# Editing a minibinder against a Streptomyces SH3 domain-containing protein

A tryptophan, offering a broad ring to lie against and an NH for hydrogen bonding, marks this site on an SH3 domain-containing protein from Streptomyces. The binder is a helical miniprotein of 78 residues. All structures and binding effects described here come from computational prediction, and none has been measured at the bench.

Target sequence: MNMTRTAGSSTRRHVKRTPATLALVGALFAVGATMAPSASAAVPYTDIHLTAHHNVGVYEEPTSVSWKTAPDVIAPYGYVTADCWKRGQTIDNMGNVWYHVFQEHYTNGSVQNQYGYVYGAYADGNATFHNKTIVECPW

Starting binder: MRRRLSARGRRFVDRIVAYSSDPHAQERAETLLTQALKQFGGALNPRHAARLRRRLALDFGFSDAQIEDIIALFRELQ

Folding the sequences together gives this model.
């Protein structure tokens, strides 16, 4: 029957709001305990070591015309921690994939814990997206 | 702006921390405040307010009531 419509009719909308913001407390990171038990529910995330040869912006929306939420991360020594990807602005014909990040590691050893979006092609040439290490953001 | 951690700015940050269960809420709120003050230059027009609301909803998961409370505190900074 109309599976796509049914899924799109968003009984999930109410439920997704719950897991999208607070239930992804799988971001408890210290969730090594979660990994040890039998449950498989942890939302995957990964560190993305930047491969660009220029500063990579961290933006409030998946577009370079939005404001930045953290200082630029400098490739190739900086890295960010991403939990999902989202479609956004296409830059330089290099695709529309943006990584949602929640942590930034700078070359001086400092760490910031800011949410934001980095352009996937500039971050790692979309490698994390292509290898399916992280899921599409539920929002 | 870094040298201006005003009492009103502290109230904004403290309100976010009070509403949030995020262990990094303090750091995230301080950065949000500093960048919003820098980026908006003072006046919080409707477009800038919508951007701030979106950040509060998506990043902190706040309810509409919590968001409007926080927006009101930000307007007091201006």
């Amino acid at each position: 029957m109309n599976m796509t419509r049914t899924a799109g009719s968003s009984t999930r909308r109410h439920v997704k709001r719950t897991p999208a913001t607070l239930a992804l407390v799988g971001a408890l990171f210290a969730v090594g305990a979660t990994m040890a038990p039998s449950a498989s529910a942890a939302v995957p995330y990964t560190d993305i070591h930047l491969t660009a040869h220029h500063n990579v912006g961290v933006y409030e929306e998946p577009t370079s015309v939005s404001w930045k939420t953290a200082p630029d991360v400098i490739a190739p020594y900086g890295y960010v921690t991403a939990d999902c990807w989202k479609r956004g602005q296409t830059i330089d014909n290099m695709g529309n994939v943006w990584y949602h990040v929640f942590q930034e590691h700078y070359t001086n050893g400092s760490v910031q814990n800011q949410y934001g979006y980095v352009y996937g092609a500039y971050a790692d040439g979309n490698a994390t997206f292509h290898n399916k290490t992280i899921v599409e953001c539920p929002w | 702006m870094r040298r201006r951690l005003s009492a009103r700015g502290r109230r904004f940050v403290d309100r976010i921390v009070a509403y949030s269960s995020d262990p990094h809420a303090q750091e995230r709120a301080e950065t949000l405040l500093t960048q919003a003050l820098k980026q908006f230059g003072g006046a919080l027009n409707p477009r800038h307010a919508a951007r701030l609301r979106r950040r509060l909803a998506l990043d902190f998961g706040f309810s509409d009531a919590q968001i409007e409370d926080i927006i009101a505190l930000f307007r007091e900074l201006q």

The tryptophan is target Trp67, in a loop. In the starting model, the binder's second helix touches it and also reaches target Asn113, Gln114 and Tyr115, while the third helix faces target Glu60 and Glu61. Each mutant edits the baseline, meaning the best binder so far, and is compared with it.

(1) Glu27→Leu with Arg51→Lys is predicted to bind more weakly. In the baseline, Glu27 on the second helix hydrogen-bonds to target Asn113, including its backbone, and Arg51 on the third forms a salt bridge with target Glu60 while resting against Trp67. Leucine cannot make those hydrogen bonds, and lysine keeps the charge without arginine's flat guanidinium group. The mutant has no reliable placement, so either loss may matter. The baseline stays.

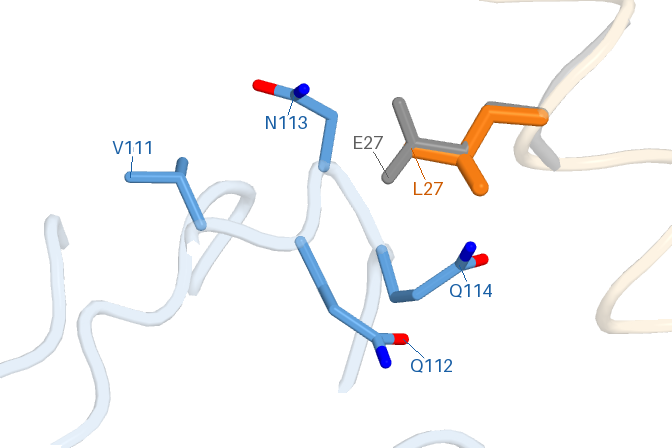
Glu27→Leu on the earlier pose near target Asn113 and Gln114, with the old side chain gray, the new one orange and target residues blue. Each close-up shows one of several predicted models, with close polar atoms joined by dashes; some don't hold up in repeat predictions, and the text doesn't count them.

(2) Glu27→Asp and Arg55→Val together are predicted to impair binding. Aspartate is a carbon shorter than glutamate and may fall short of target Asn113. Valine replaces a long third-helix side chain that lies against target Glu60. No dependable complex emerges to check either explanation, and both edits are dropped.

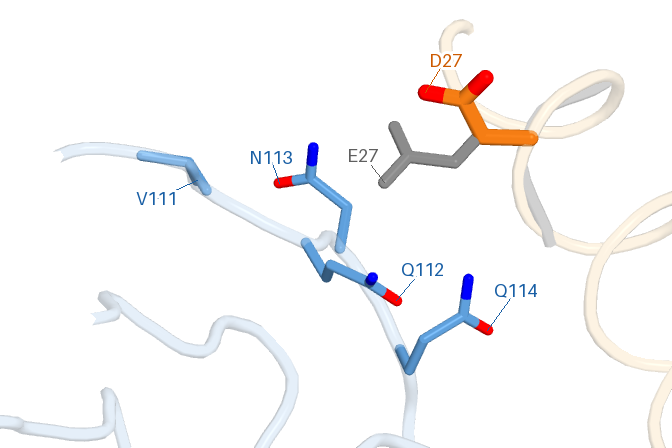
Glu27→Asp, overlaid on the earlier pose beside target Gln112, Asn113 and Gln114.

(3) Ala18→Lys with Thr31→Asn is predicted to improve binding. Position 18, on the first helix, has no stable target contact before or after. On the second helix, Asn31 keeps threonine's hydrogen bond and packing with target Gln114, and its amide also bonds to the backbone of target Thr69. The pose shifts, and binder Asp59 gains a hydrogen bond to target His100. Asparagine is the likelier contributor, though it is not tested alone. This mutant becomes the baseline.

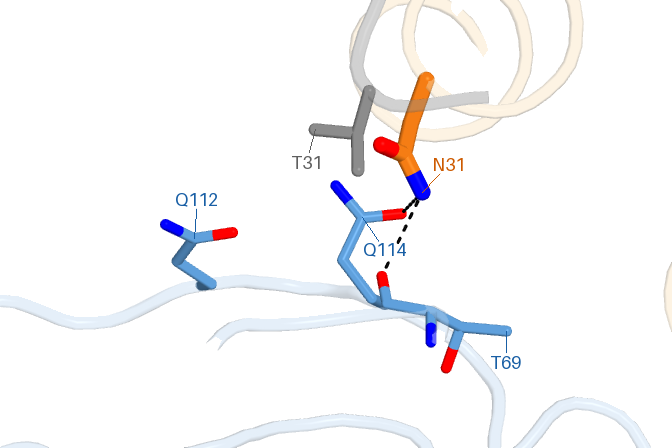
Thr31→Asn with target Thr69, Gln112 and Gln114.

(4) Combining Arg28→His, Gln39→Gly, Arg51→Lys and Arg55→Leu is predicted to diminish binding sharply. Arg28, on the second helix, hydrogen-bonds to the backbone of target Phe102 and Asn113 and lies against Tyr115, a reach histidine probably lacks. Glycine removes the side chain that bonds to target Trp67, and both arginines paired with target Glu60 change. With no trustworthy pose, the blame cannot be divided. The baseline holds.

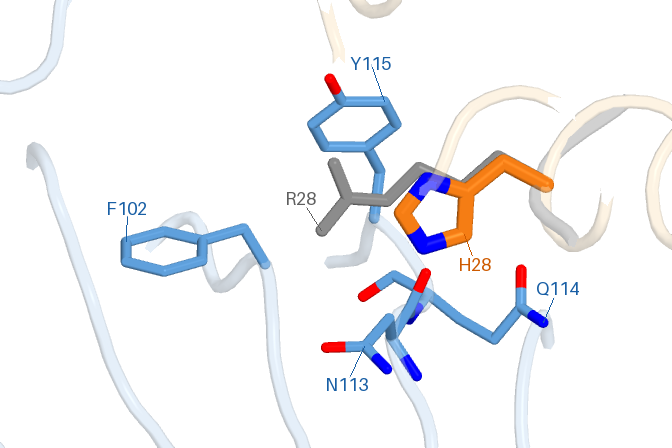
Arg28→His on the earlier pose, among target Phe102, Asn113, Gln114 and Tyr115.

(5) The mutant carrying Glu27→Leu, Gln39→Asn, Phe40→Leu and Arg55→Ser is predicted to bind much more weakly. Gln39 and the loop residue Phe40 both lean on target Trp67 in the baseline, and both become smaller. The groups that bond to target Asn113 from position 27 and pair with Glu60 from position 55 also go. Placement becomes uncertain, plausibly because several patches suffer at once, and nothing is kept.

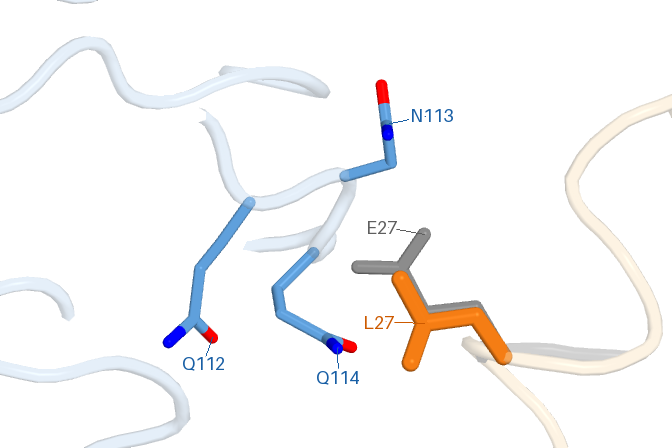
Glu27→Leu, superposed on the earlier pose near target Gln112, Asn113 and Gln114.

(6) Glu27→Phe, Asn31→Asp, Arg51→Gln and Arg55→Tyr are jointly predicted to be harmful. The binder adopts a different pose. Phe27 lies against target Phe102 and Asn113, while Asp31 leaves target Gln114 for His100 and Tyr115. Gln51 touches target Pro138, and Tyr55 hydrogen-bonds to target Asp83. These new contacts apparently fail to make up for the old ones, which include the salt bridges to target Glu60. The baseline is unchanged.

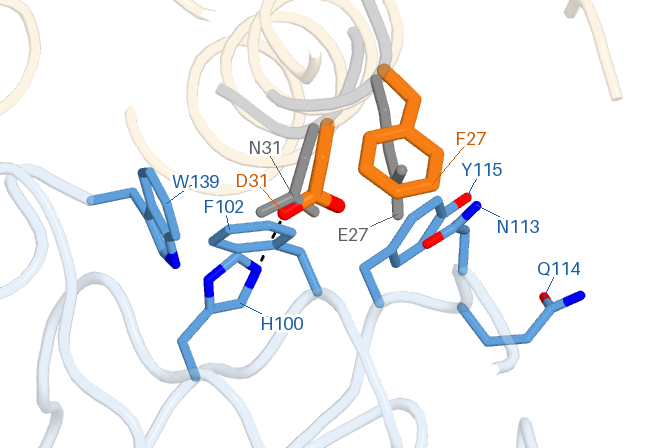
Glu27→Phe and Asn31→Asp, with the old binder laid onto the new pose, near target His100, Phe102, Asn113 and Tyr115.

(7) Asp22→Tyr, His24→Met, Arg51→Ser and Leu58→Trp are predicted to impair binding severely. In the baseline, loop residues Asp22 and His24 meet target Tyr115 and Asn113 respectively, and third-helix Leu58 touches target Trp139. The larger rings may be hard to accommodate, and serine cannot form a salt bridge with target Glu60. The pose is too uncertain to separate these possibilities, and the mutant is discarded.

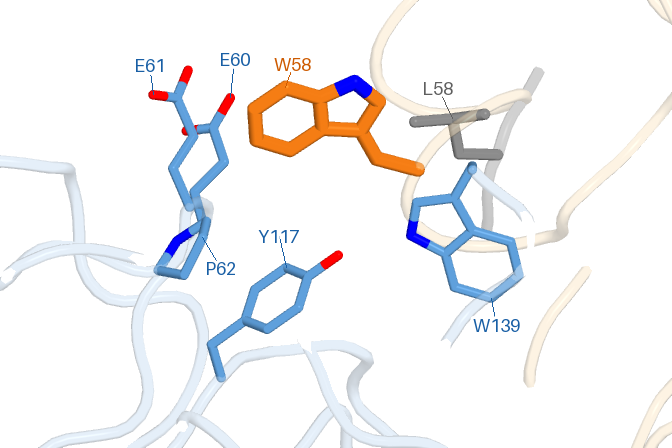
Leu58→Trp with target Glu60, Glu61, Pro62, Tyr117 and Trp139.

(8) With Asp22→Ala, Gln35→Glu, Arg51→Pro and Arg55→Gln, the binder is predicted to bind far more weakly. Alanine cannot continue Asp22's hydrogen bond to target Tyr115, and Glu35 adds charge where the second helix only grazes target Trp67, Lys68 and Thr69. Both positive partners of target Glu60 disappear, and proline may also distort the third helix. No credible placement results, so the baseline stays.

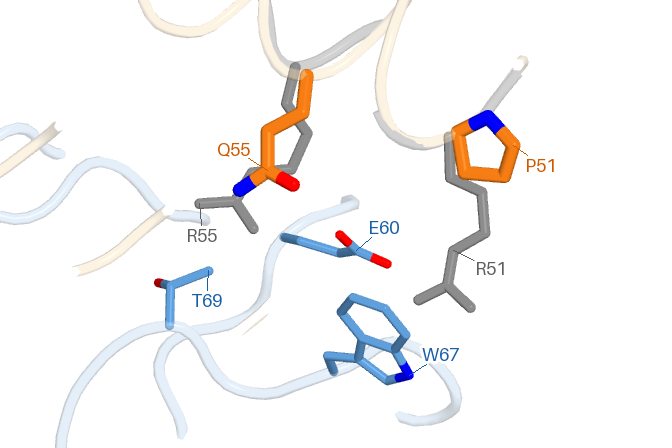
Arg55→Gln and Arg51→Pro on the earlier pose, beside target Glu60, Trp67 and Thr69.

(9) Gln39→Phe with Asp59→Leu is predicted to boost binding greatly. Phe39 gives up glutamine's hydrogen bond to target Trp67 but still lies against it. On the third helix, Asp59 hydrogen-bonds to target His100 and contacts Tyr115. In the mutant's different pose, Leu59 nestles against target Glu60, Tyr115 and Tyr117, with a backbone hydrogen bond to His100. A nonpolar side chain plausibly suits those tyrosines and removes a negative charge near the glutamate. The edits share the credit, and both enter the baseline.

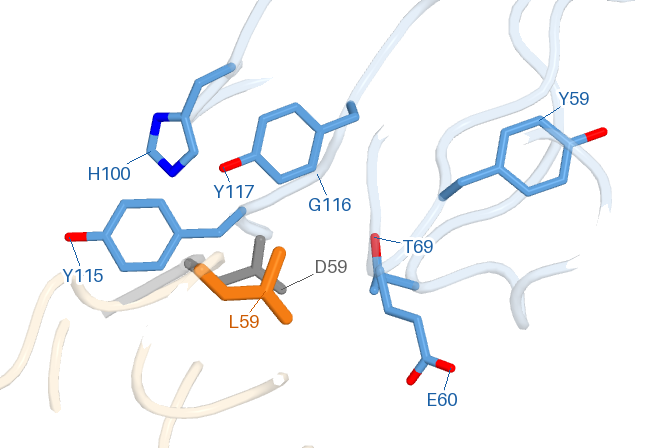
Asp59→Leu, with the old binder laid onto the new pose, among target Glu60, His100, Tyr115 and Tyr117.

(10) Asn31→Glu and Arg55→Asn are predicted to be very harmful together. Asn31 now simply rests against target Gln114, and glutamate brings extra length and charge to that spot. Neutral asparagine cannot replace Arg55's salt bridge to target Glu60. The mutant cannot be placed with confidence and is set aside.

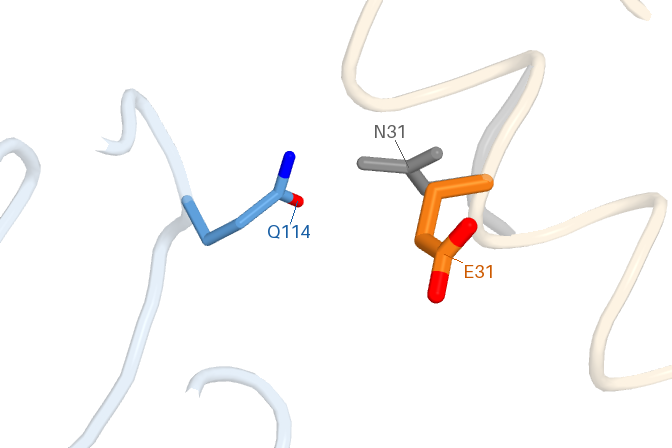
Asn31→Glu, overlaid on the earlier pose next to target Gln114.

(11) Glu27→Asp with Arg28→Lys is predicted to diminish binding greatly. Both edits preserve charge, yet no dependable pose remains. The baseline's Glu27 bonds to target Asn113, and Arg28 to the backbone of target Phe102 and Asn113. This suggests that length and hydrogen-bond geometry matter here, beyond charge alone. Neither edit is kept.

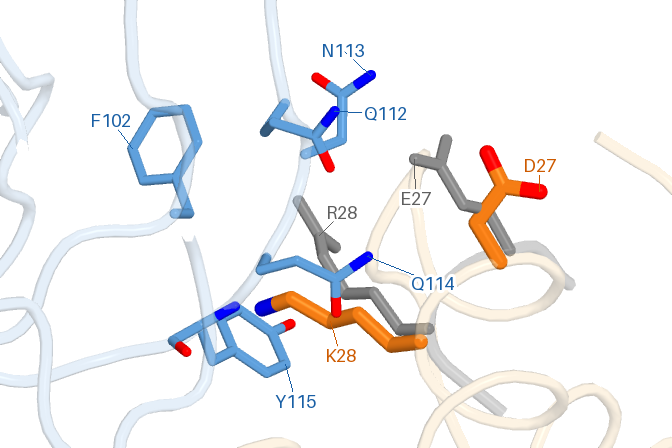
Arg28→Lys and Glu27→Asp on the earlier pose, near target Phe102, Asn113, Gln114 and Tyr115.

(12) The pair Phe40→Val and Arg54→Glu is predicted to bind much more weakly. The pose shifts, and Val40 lacks the steady contact that phenylalanine has with target Trp67. On the third helix, Arg54's salt bridge to target Glu61 gives way to one glutamate close to another. Repulsion and lost packing could both contribute. The baseline stands.

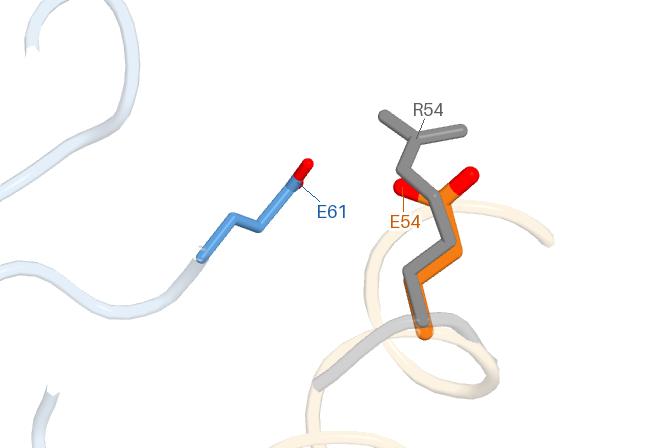
Arg54→Glu beside target Glu61.

(13) Arg51→Met with Phe60→Thr is predicted to impair binding heavily. Methionine is long enough that it might still touch target Trp67, but it has no charge for target Glu60. Threonine removes the third-helix ring that lies against target Tyr115. The model offers no reliable complex, and the edits are dropped.

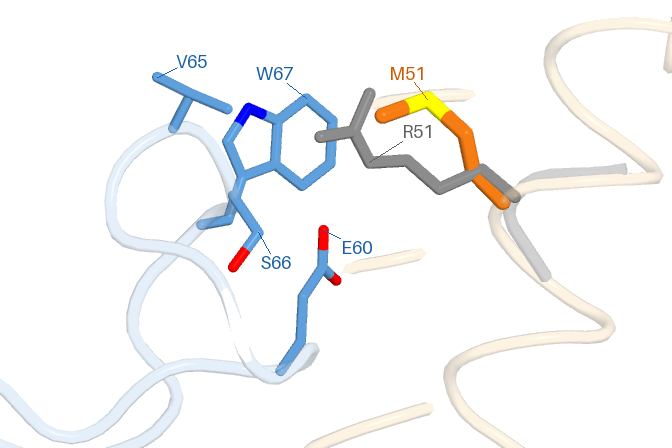
Arg51→Met, superposed on the earlier pose near target Glu60, Val65, Ser66 and Trp67.

(14) Asp22→Phe and Arg51→Ala are predicted to be strongly harmful in combination. Phenylalanine cannot keep Asp22's hydrogen bond to target Tyr115, and alanine is too small and uncharged to serve target Trp67 or Glu60 as Arg51 does. Placement is again uncertain, leaving the individual costs unknown. The baseline remains.

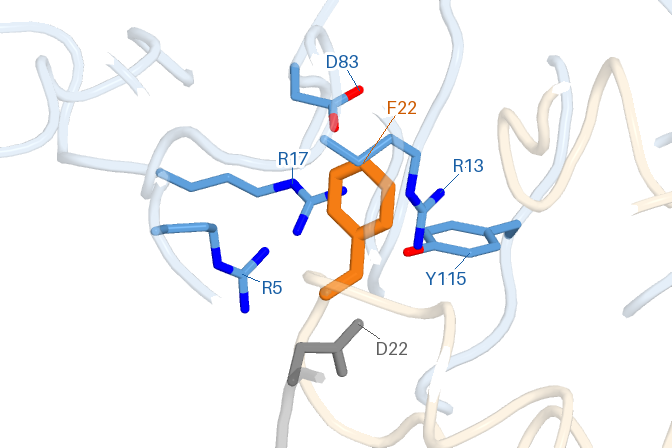
Asp22→Phe on the earlier pose, with target Arg5, Arg13, Arg17, Asp83 and Tyr115.

(15) Ser20→Asp, Phe39→Met, Ala57→Val and Phe60→Tyr are predicted to bind more tightly as a set. Loop residue Ser20 only brushes target Arg5 and Thr6, whereas Asp20, in a shifted pose, lies against target Tyr115 and hydrogen-bonds to it. Met39 keeps the contact with target Trp67, Tyr60 keeps that with Tyr115, and third-helix Val57 skims target Trp139 as alanine does. Asp20 offers the clearest explanation, since a carboxylate readily accepts a hydrogen bond from tyrosine, but its effect is not isolated. All four edits join the baseline.

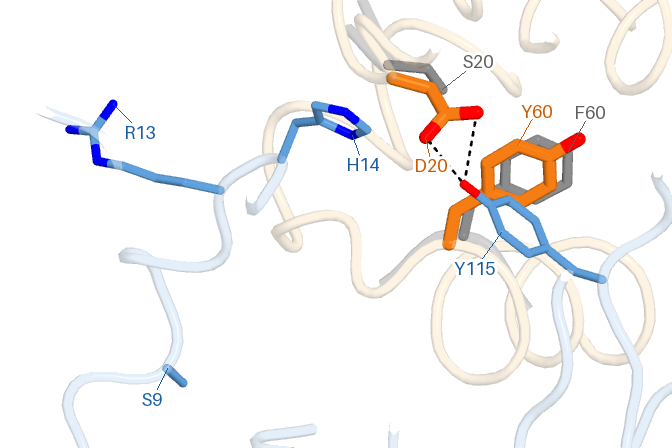
Ser20→Asp and Phe60→Tyr with target Ser9, Arg13, His14 and Tyr115.

(16) Glu27→Val with Arg51→Lys is predicted to bind far more weakly. Valine cannot make Glu27's hydrogen bond to target Asn113. Lysine could in principle keep Arg51's salt bridge to target Glu60, but there is no trustworthy pose to show whether it does. The baseline holds.

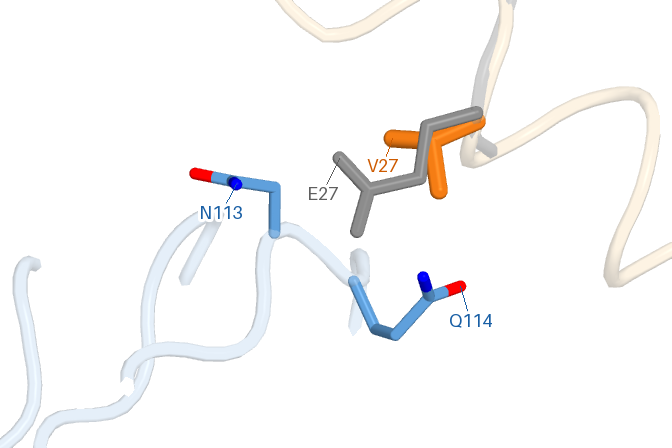
Glu27→Val, overlaid on the earlier pose beside target Asn113 and Gln114.

(17) Arg28→Ala and Phe62→Ala are predicted to diminish binding sharply. Ala28 loses arginine's bonds to the target backbone and its packing against target Asn113, Gln114 and Tyr115. As the pose shifts, binder Asp20 leaves target Tyr115, and binder Asp22 loses a salt bridge to target Arg17. Loop position 62 has no stable target contact either way, which points toward Arg28, although Phe62 might support the binder's own fold. The mutant is discarded.

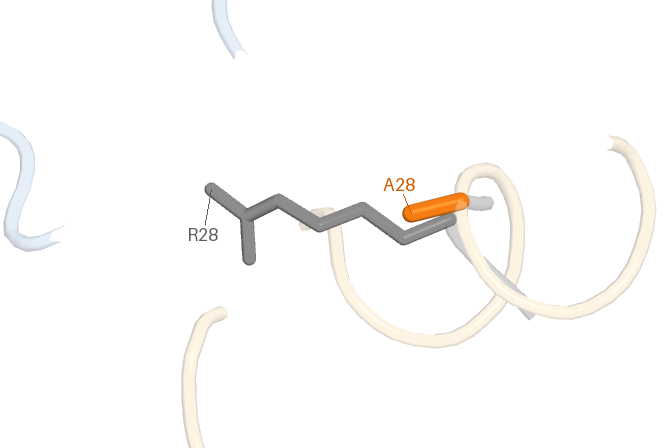
Arg28→Ala, with the old binder laid onto the new pose and no target residue near enough to draw.

(18) Asp20→Thr with Arg28→Glu is predicted to be very harmful. Arg28 sits near the like charge of target Arg17, so a reversal might look attractive. Glutamate, however, cannot donate hydrogen bonds to backbone carbonyls as arginine can, and threonine may not reproduce Asp20's bond to target Tyr115. No credible pose is found, and the baseline stays.

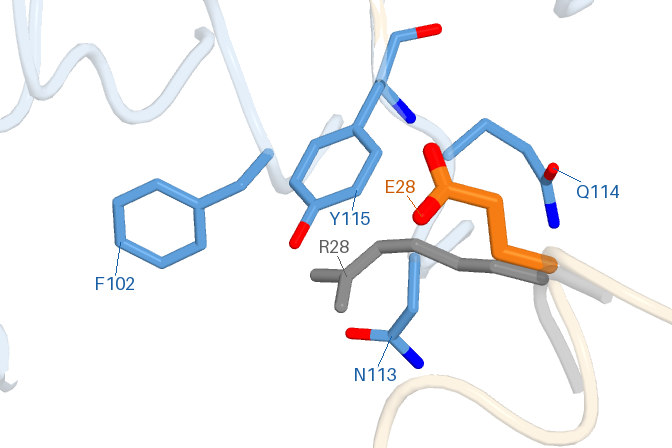
Arg28→Glu on the earlier pose, among target Phe102, Asn113, Gln114 and Tyr115.

The best design is mutant 15, which has a confidently modelled interface and is predicted to bind far more tightly than the starting binder. Its net edits are Ala18→Lys, Ser20→Asp, Thr31→Asn, Gln39→Met, Ala57→Val, Asp59→Leu and Phe60→Tyr.

Final binder: MRRRLSARGRRFVDRIVKYDSDPHAQERAENLLTQALKMFGGALNPRHAARLRRRLVLLYGFSDAQIEDIIALFRELQ

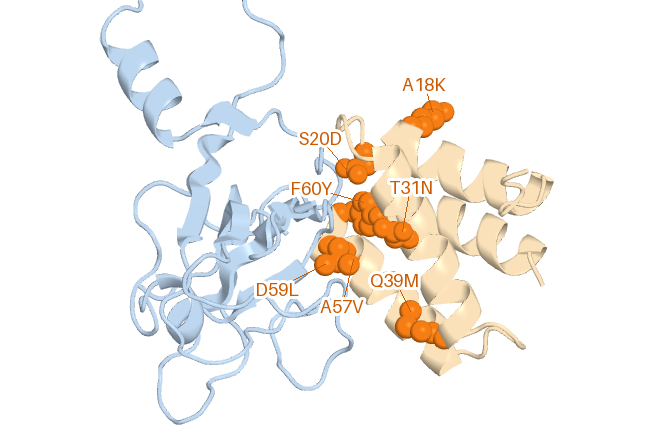
The whole final complex, with the target pale blue, the binder pale orange and side chains that differ from the start as orange spheres.

Because every mutant combines edits, the preferences at single positions are inferences. Around target Phe102, Asn113 and Gln114, the predictions favor precise hydrogen bonding from binder Glu27, Arg28 and Asn31. Opposite target Glu60 and Glu61, they favor arginines at binder positions 51, 54 and 55.

Target Tyr115 and Tyr117 appear to want close packing, supplied by binder Leu58, Leu59 and an aromatic ring at position 60. Binder Asp20 adds a hydrogen bond to Tyr115, and Asp22 pairs with target Arg17. Against target Trp67, a sizeable nonpolar side chain at binder position 39, phenylalanine or methionine, suits the models.

The predictions argue against shortening binder Glu27 or making it nonpolar, placing an acid at position 31, and neutralizing or reversing the interface arginines. Even lysine at position 28 or 51 appears only in mutants predicted to bind more weakly. What they favor is keeping those polar side chains intact while adding packing against the target's aromatic rings.